Mutating a nanobody against an Hpt domain

The binder covered a mostly helical surface of its target, an Hpt domain-containing protein from Flavobacteriaceae, where hydrophobic side chains lay among polar and charged ones. All structures and binding outcomes described here came from computation, not measurement.

Target sequence: MSYNLDKLNELSGGDKDFNVSIIEVFLAETPADMDQLEEAVEAKDYEKIYQHAHKIKPNADLLGMNEALEAVLTIEGHARGDQDIASIVSLTSKVREELDKAYPYFRDYIQ

Starting nanobody (VHH) sequence: EVQLVESGGGLVQAGGSLRLSCVASGILDPSFTMAWYRQPPGNERDWVATIMRENTAYADSVKGRFTVSRDNAKNTLYLQMNSLEPEDTATYYCWDFDYDIWGQGTLVTVSS

Structure prediction before any mutation:
């Protein structure tokens, strides 16, 4: 079992239509959020780095993408902390990898 | 810093209606996921309703009677409560999942 949806089910009371809608939004919107995060990292725009990582975070959390969640939390911390761009670049690549693995799984999940 | 302030609670007779508000301040971006919970006197906090973007979900005990909505321009979450029953008596809390913060609560008392 690749992704644990217990948290999503807690917030939805197990409502299947709600869960499918959340997954559809993830699939439709997160790729653009990821592109914007990468653009902000390339530009070393730390406020935008924080904002785009923050936007990805709830979907990673609700859909059980634990490694993506850890990476975005750490990116947020660096962006408003020491601004360690080398760490941010590495973690951003990790987020991309984890999201790319998740997309086909969730497409199959909702048909 | 982000804060949530609930309002709109009060005393109402069974069958009545109330509308609760939760205003988020200090928000840099609109929150995606917010929820209402309630804590009846002497009991644990129970889930009531969730909104994520355009999608809503409700606890079975409130379906058809309660409606969650929000105004993103005002960063305000609403809970419209109709056909209130004494069992709806509780302190109602707003939760912002994105920031993992709770409001201080607003008391709703439904009398027979």
């Amino acid at each position: 079992m690749s992704y644990n949806l217990d948290k999503l089910n807690e917030l939805s009371g197990g409502d299947k239509d709600f869960n499918v809608s959340i997954i559809e939004v993830f699939l439709a919107e997160t790729p653009a959020d990821m592109d914007q995060l990468e653009e902000a990292v390339e530009a070393k725009d730390y406020e935008k780095i924080y904002q785009h990582a923050h936007k990805i975070k709830p979907n990673a959390d609700l859909l059980g993408m634990n490694e993506a969640l850890e990476a975005v939390l750490t990116i947020e911390g660096h962006a408003r902390g020491d601004q360690d761009i080398a760490s941010i670049v590495s973690l951003t690549s990790k987020v991309r990898e984890e999201l790319d693995k998740a997309y086909p799984y969730f497409r199959d999940y909702i048909q | 810093e982000v804060q949530l302030v609930e309002s709109g609670g009060g005393l109402v007779q069974a069958g009545g209606s109330l509308r609760l508000s939760c205003v988020a301040s200090g928000i840099l971006d609109p929150s995606f996921t917010m929820a209402w919970y309630r804590q009846p006197p002497g009991n644990e906090r129970d889930w009531v309703a969730t909104i994520m973007r355009e999608n809503t979900a409700y606890a079975d005990s409130v379906k058809g009677r309660f409606t969650v909505s929000r105004d993103n321009a005002k960063n305000t979450l609403y809970l419209q409560m109709n056909s209130l029953e004494p069992e709806d008596t509780a302190t109602y809390y707003c939760w912002d999942f994105d920031y993992d913060i709770w409001g201080q609560g607003t008391l709703v008392t439904v009398s027979s």

Residues were numbered sequentially along each chain, not by an antibody scheme. The nanobody's framework and CDR2 met target residues from L11 to E29, while CDR2 also reached target L62 and CDR3 touched target L11, H54, P58, D61 and L62. Every mutation was made in the binder, and each trial was compared with the best design so far, the incumbent.

Trial 1 made D98E in CDR3, where the aspartate rested against target P58. The mutant was predicted to bind more tightly and became the incumbent. The glutamate kept that contact and hydrogen-bonded to target H54, probably thanks to its extra reach. In CDR1, binder L28 also gained target H54, and binder F32 gained target P58 and N59.

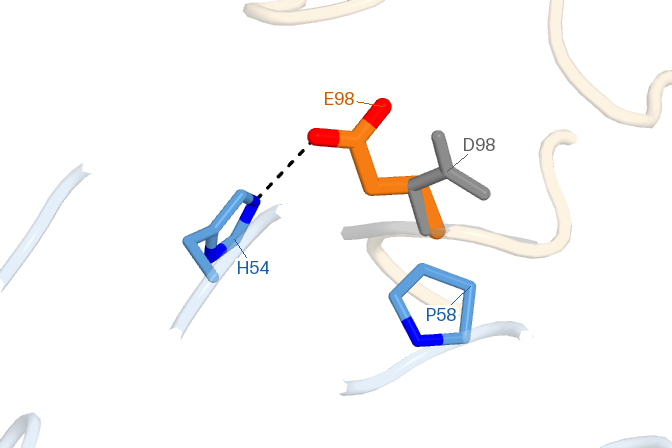
D98E beside target H54 and P58, with the old side chain gray, the new one orange and target residues blue. In every panel, a dashed line is a polar contact in that particular model; the text follows the consensus of the predictions, so the two can differ.

Trial 2 tried T50I in CDR2. The threonine touched target L11 and F18 and hydrogen-bonded to the L11 backbone. Computed binding fell sharply, and the mutation was discarded. The isoleucine kept only F18, and the nanobody shifted, with binder Y37 taking over the bond to L11. The threonine hydroxyl had probably helped fix the pose.

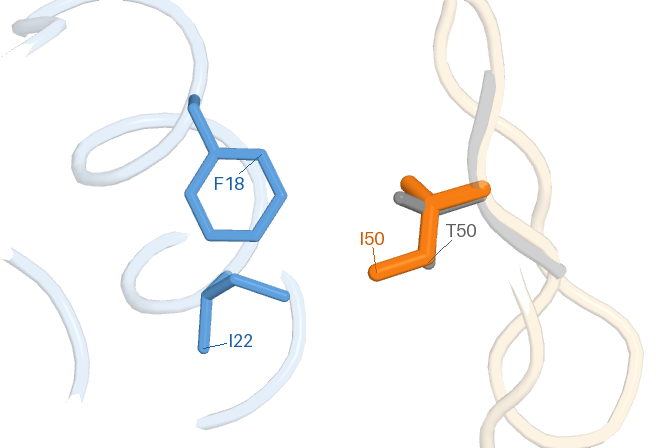
T50I near target F18 and I22, with the old binder overlaid on the new pose.

Trial 3 replaced the same threonine, still bonded to target L11, through T50F. Predicted binding was weaker, so threonine stayed. The ring reached target F18 and I22, but L11 was lost and the pose moved again. Extra hydrophobic surface apparently could not replace the hydroxyl.

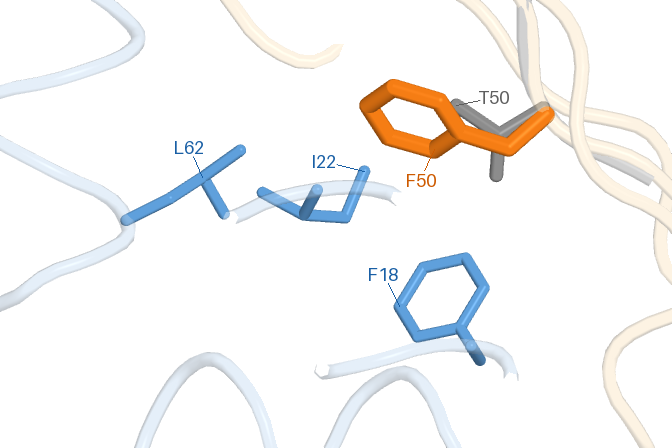
T50F near target F18, I22 and L62, with the old binder overlaid on the new pose.

Trial 4 combined D29F, M52F and the reversion E98D. Binder D29 in CDR1 had no lasting contact, M52 in CDR2 touched target I22 and V25, and E98 met target H54 and P58. Computed binding went up, and all three mutations were carried forward. Binder F29 lay against target Q51 and H54, F52 added target F18 to the methionine's contacts, and D98 kept only P58. The new rings plausibly buried more surface, although no single mutation could be credited.

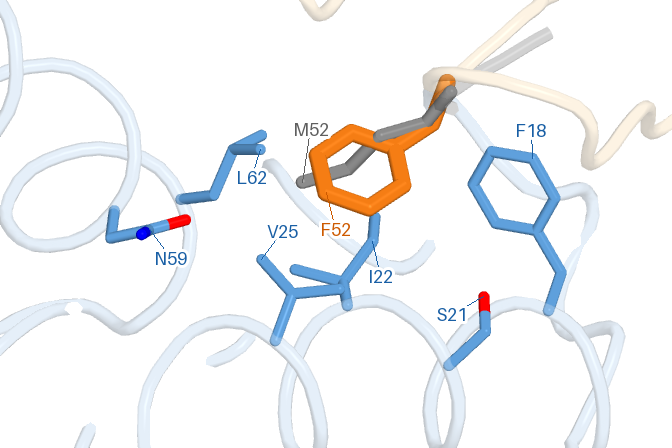
M52F among target F18, S21, I22, V25, N59 and L62.

Trial 5 tested F97Y in CDR3, where the phenylalanine touched target K7, L11, P58, D61 and L62. The design was predicted to bind much more weakly and was dropped. The tyrosine hydrogen-bonded to D61 but lost K7 and P58. Accommodating its hydroxyl may have pulled the ring away from the proline.

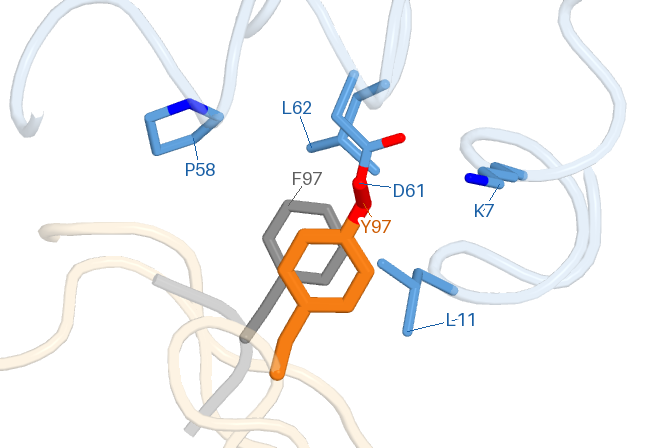
F97Y among target K7, L11, P58, D61 and L62.

Trial 6 made D98E on the new incumbent, whose aspartate touched target P58. Computed binding went down steeply, and aspartate was retained. This time the glutamate met P58 without bonding to target H54, and binder F97 lost target K7. With binder F29 now against H54, the earlier opportunity may have gone. The same mutation thus had opposite predicted effects in two backgrounds.

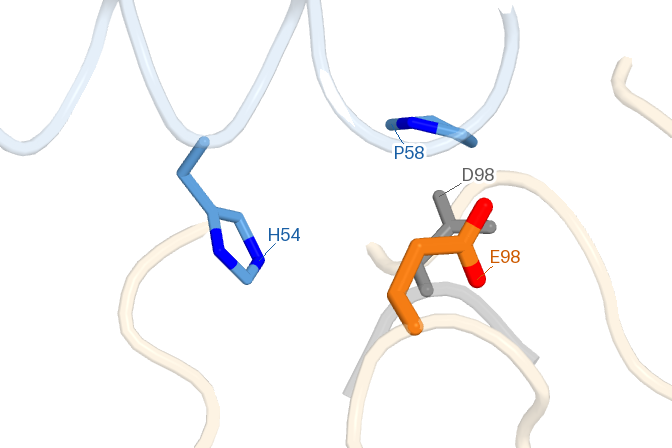
D98E near target H54 and P58.

Trial 7 introduced Y99S in CDR3, replacing a ring that lay against target H54. Predicted binding became far weaker, so tyrosine stayed. The serine made no persistent contact, probably being too short to reach the histidine, and binder F97 again lost target K7.

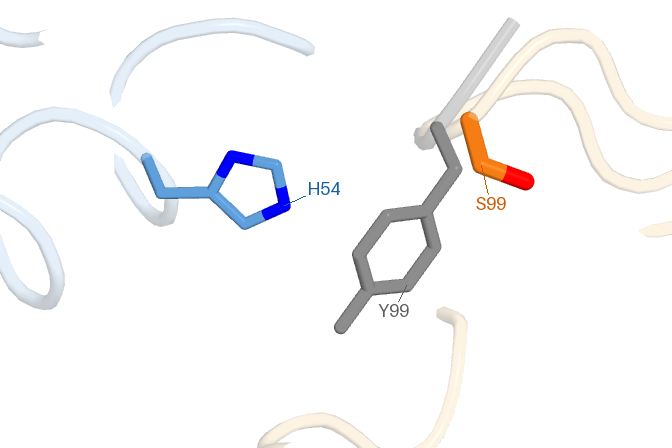
Y99S near target H54.

Trial 8 returned to T50I, with the threonine still touching target F18 and bonded to the target L11 backbone. Computed binding again dropped heavily, and the incumbent stood. The isoleucine kept only F18 and the pose shifted, separating binder F29 from target H54. Isoleucine resembles threonine in shape, so the result pointed once more to the hydroxyl.

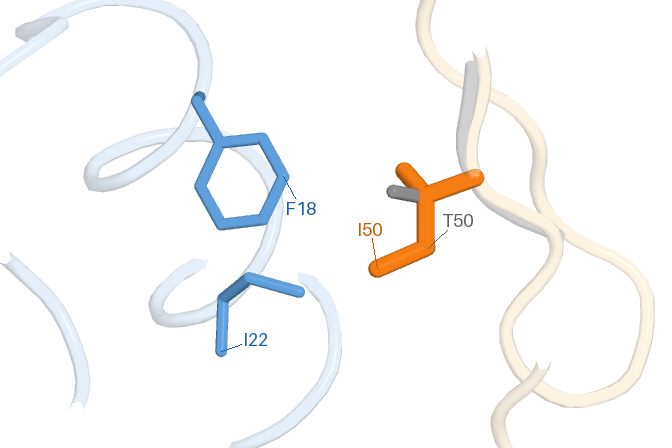
T50I beside target F18 and I22, with the old binder superimposed on the new pose.

Trial 9 made F97P, removing the ring that spanned target K7, L11, P58, D61 and L62. The mutant was predicted to bind more weakly and was set aside. Proline held none of those contacts. It probably left the patch uncovered and may also have constrained the loop.

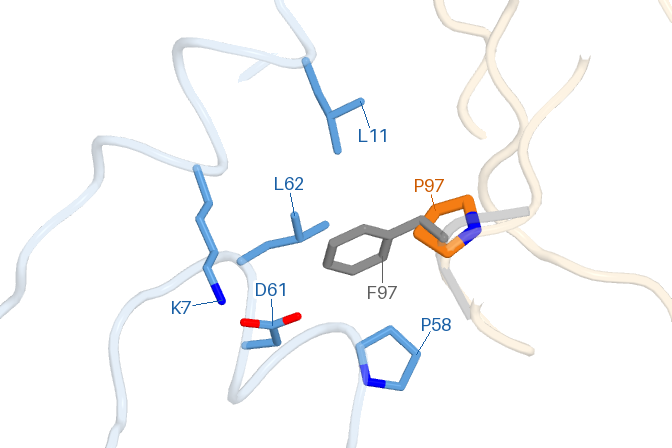
F97P near target K7, L11, P58, D61 and L62.

Trial 10 paired F29Y with Y99N. Both old rings touched target H54, and binder F29 also met target Q51. Computed binding was essentially unchanged, and neither mutation was kept. Binder Y29 added target Y50 and a hydrogen bond to target R80, while N99 hydrogen-bonded to H54. Either both changes were neutral or one offset the other.

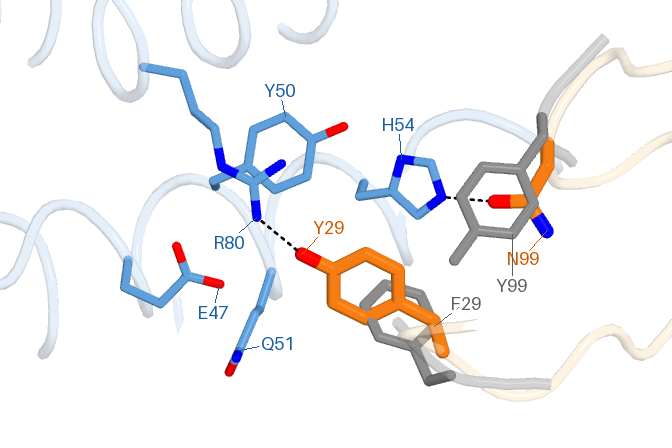
F29Y and Y99N near target E47, Y50, Q51, H54 and R80.

Trial 11 tried D98Y at the aspartate adjoining target P58. A large fall in computed binding left the incumbent in place. The tyrosine met target K55 instead of P58, and binder Y99 lost target H54. The bulky ring seemed to disturb its neighbor.

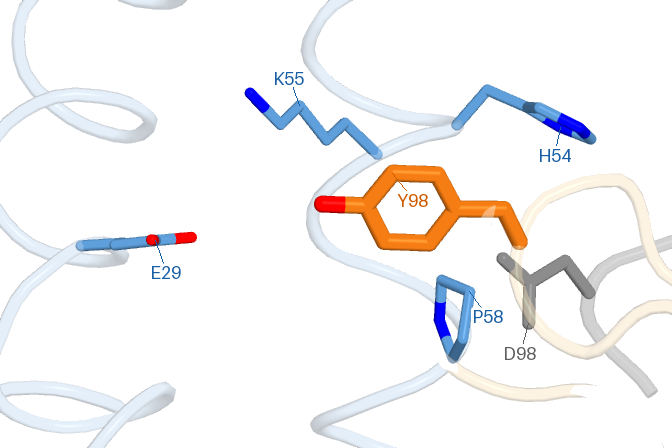
D98Y near target E29, H54, K55 and P58.

Trial 12 made A57L in CDR2, where the alanine sat against target S12 and F18. This design was predicted to bind far more weakly and was not kept. The leucine added target D15, but binder Y37, W47 and W95 all lost target L11. The larger side chain probably wedged the surfaces apart.

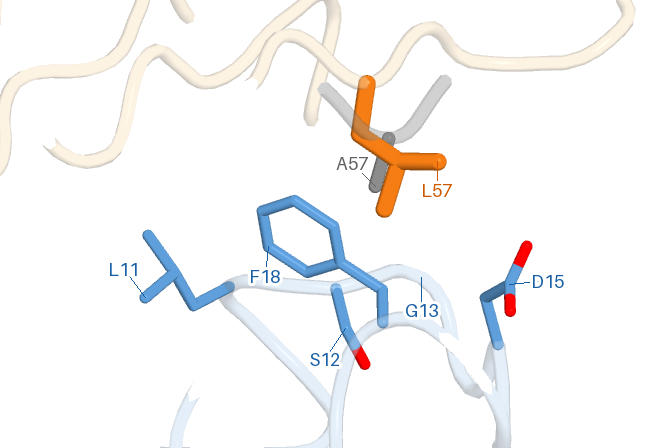
A57L among target L11, S12, G13, D15 and F18.

Trial 13 tested F97L, again replacing the ring that touched target K7, L11, P58, D61 and L62. Computed binding went up, making this the incumbent. The leucine touched only P58 and L62. A compact hydrophobic side chain may have fitted that pair better, and the longer reach of phenylalanine appeared dispensable.

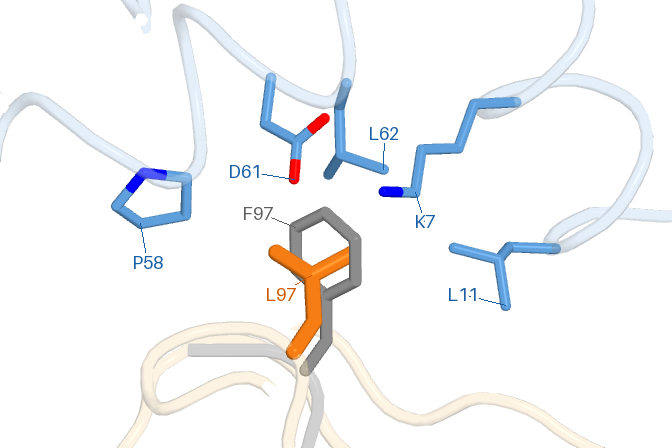
F97L among target K7, L11, P58, D61 and L62.

Trial 14 introduced M34L in CDR1, at a methionine with no stable hold on the target. Predicted binding stayed about level, and the mutation was not adopted. The leucine likewise made no lasting contact, consistent with a position outside the interface.

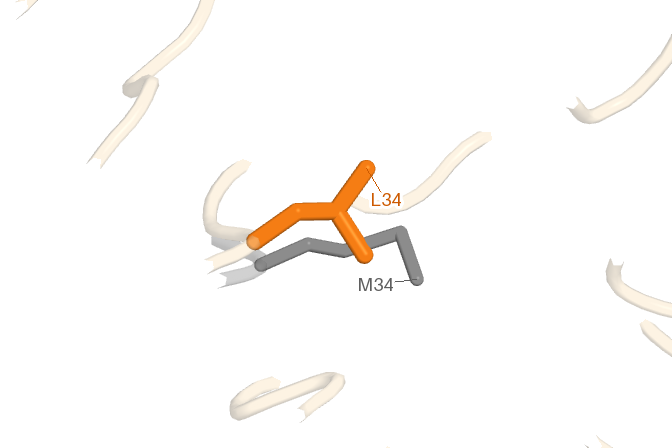
M34L, with no target residue near enough to be drawn.

Trial 15 made F52R, replacing the ring against target F18, I22 and V25. Computed binding went down greatly, and phenylalanine remained. The arginine touched F18, V25 and target S21 but lost I22, while binder Y37 lost a hydrogen bond to target E10. A charge was probably costly on this hydrophobic patch.

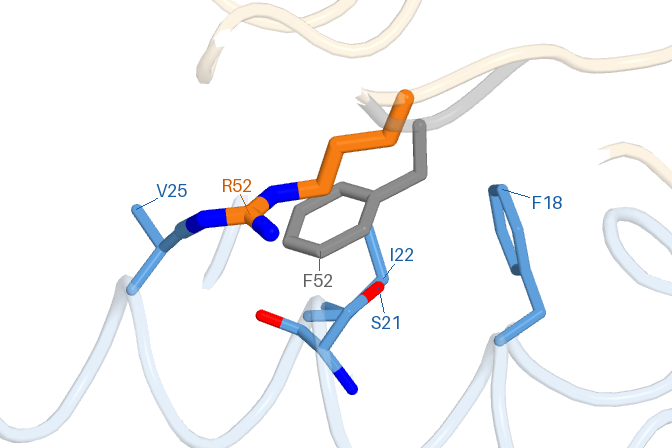
F52R near target F18, S21, I22 and V25, with the old binder overlaid on the new pose.

Trial 16 tried T56Y in CDR2, where the threonine only grazed target F18. The prediction for binding hardly moved, so the incumbent stayed. The tyrosine also just brushed F18, suggesting that its extra bulk lay outside the interface.

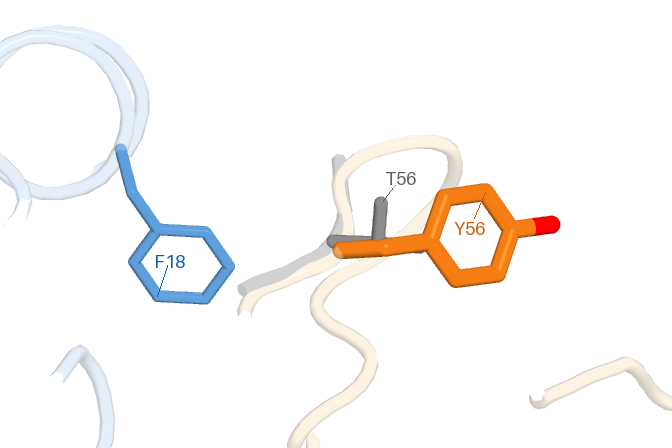
T56Y near target F18.

Trial 17 tested D98F. In this incumbent the aspartate touched target P58 and made a backbone hydrogen bond with target K57. The mutant was predicted to bind more weakly and was rejected. The phenylalanine met target H54, K55 and P58, and the backbone bond moved to H54. Binder Y99 lost H54, as with D98Y, suggesting that neighboring rings competed for space.

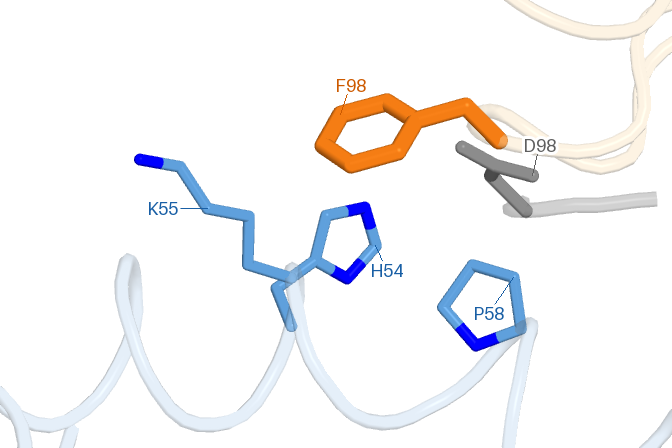
D98F beside target H54, K55 and P58.

Trial 18 combined T33V and M34L in CDR1. Binder T33 lightly touched target P58 and L62, and M34 had no lasting contact. Computed binding rose, and both mutations were kept. The valine grazed target L11, I22 and L62, while binder L34 stayed clear. Binder F32 gained target P58 and F52 gained target S21, although F29 lost target Q51. Since M34L alone had been neutral, T33V was the likelier cause, perhaps because a methyl suited these nonpolar surroundings better than a hydroxyl.

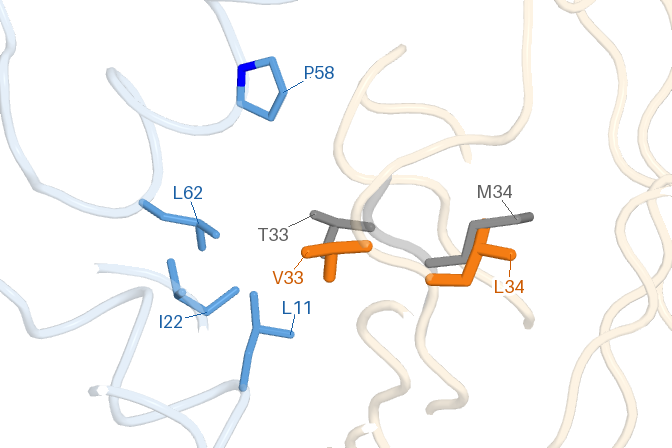
T33V and M34L, with target L11, I22, P58 and L62.

This design was the best overall, carrying D29F, T33V, M34L, M52F and F97L. It was predicted to bind much more tightly than the starting nanobody, and its interface was modelled with confidence.

Final sequence: EVQLVESGGGLVQAGGSLRLSCVASGILFPSFVLAWYRQPPGNERDWVATIFRENTAYADSVKGRFTVSRDNAKNTLYLQMNSLEPEDTATYYCWDLDYDIWGQGTLVTVSS

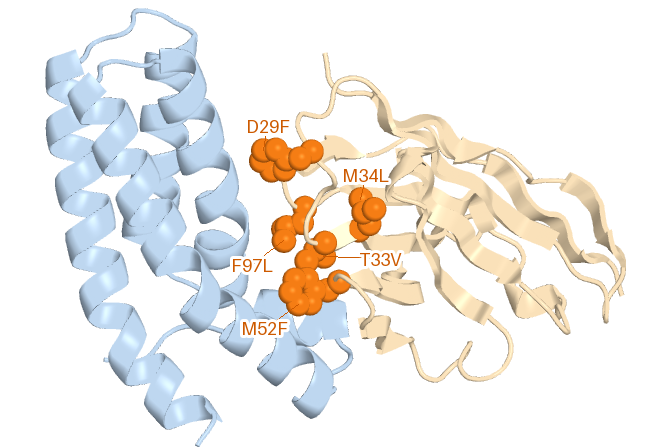
The final complex, with the target pale blue, the binder pale orange and side chains that differ from the start as orange spheres.

The predictions favored hydrophobic cover for the target's nonpolar patches: phenylalanine at binder position 52 against target F18, I22 and V25, leucine at 97 against target P58 and L62, and probably valine at 33. Around target L11 and S12, they favored threonine at binder position 50 for its hydrogen bond and a small residue at 57, leaving room for binder Y37, W47 and W95. Near target H54, they favored a ring at 29, a residue at 99 able to reach the histidine, and, once F29 was present, aspartate at 98. Binder R53 retained its salt bridge with target E29, although it was never varied. The changes to avoid, by these predictions, were losing the hydroxyl at 50, arginine at 52, bulk at 57, tyrosine or proline at 97, rings at 98 and serine at 99.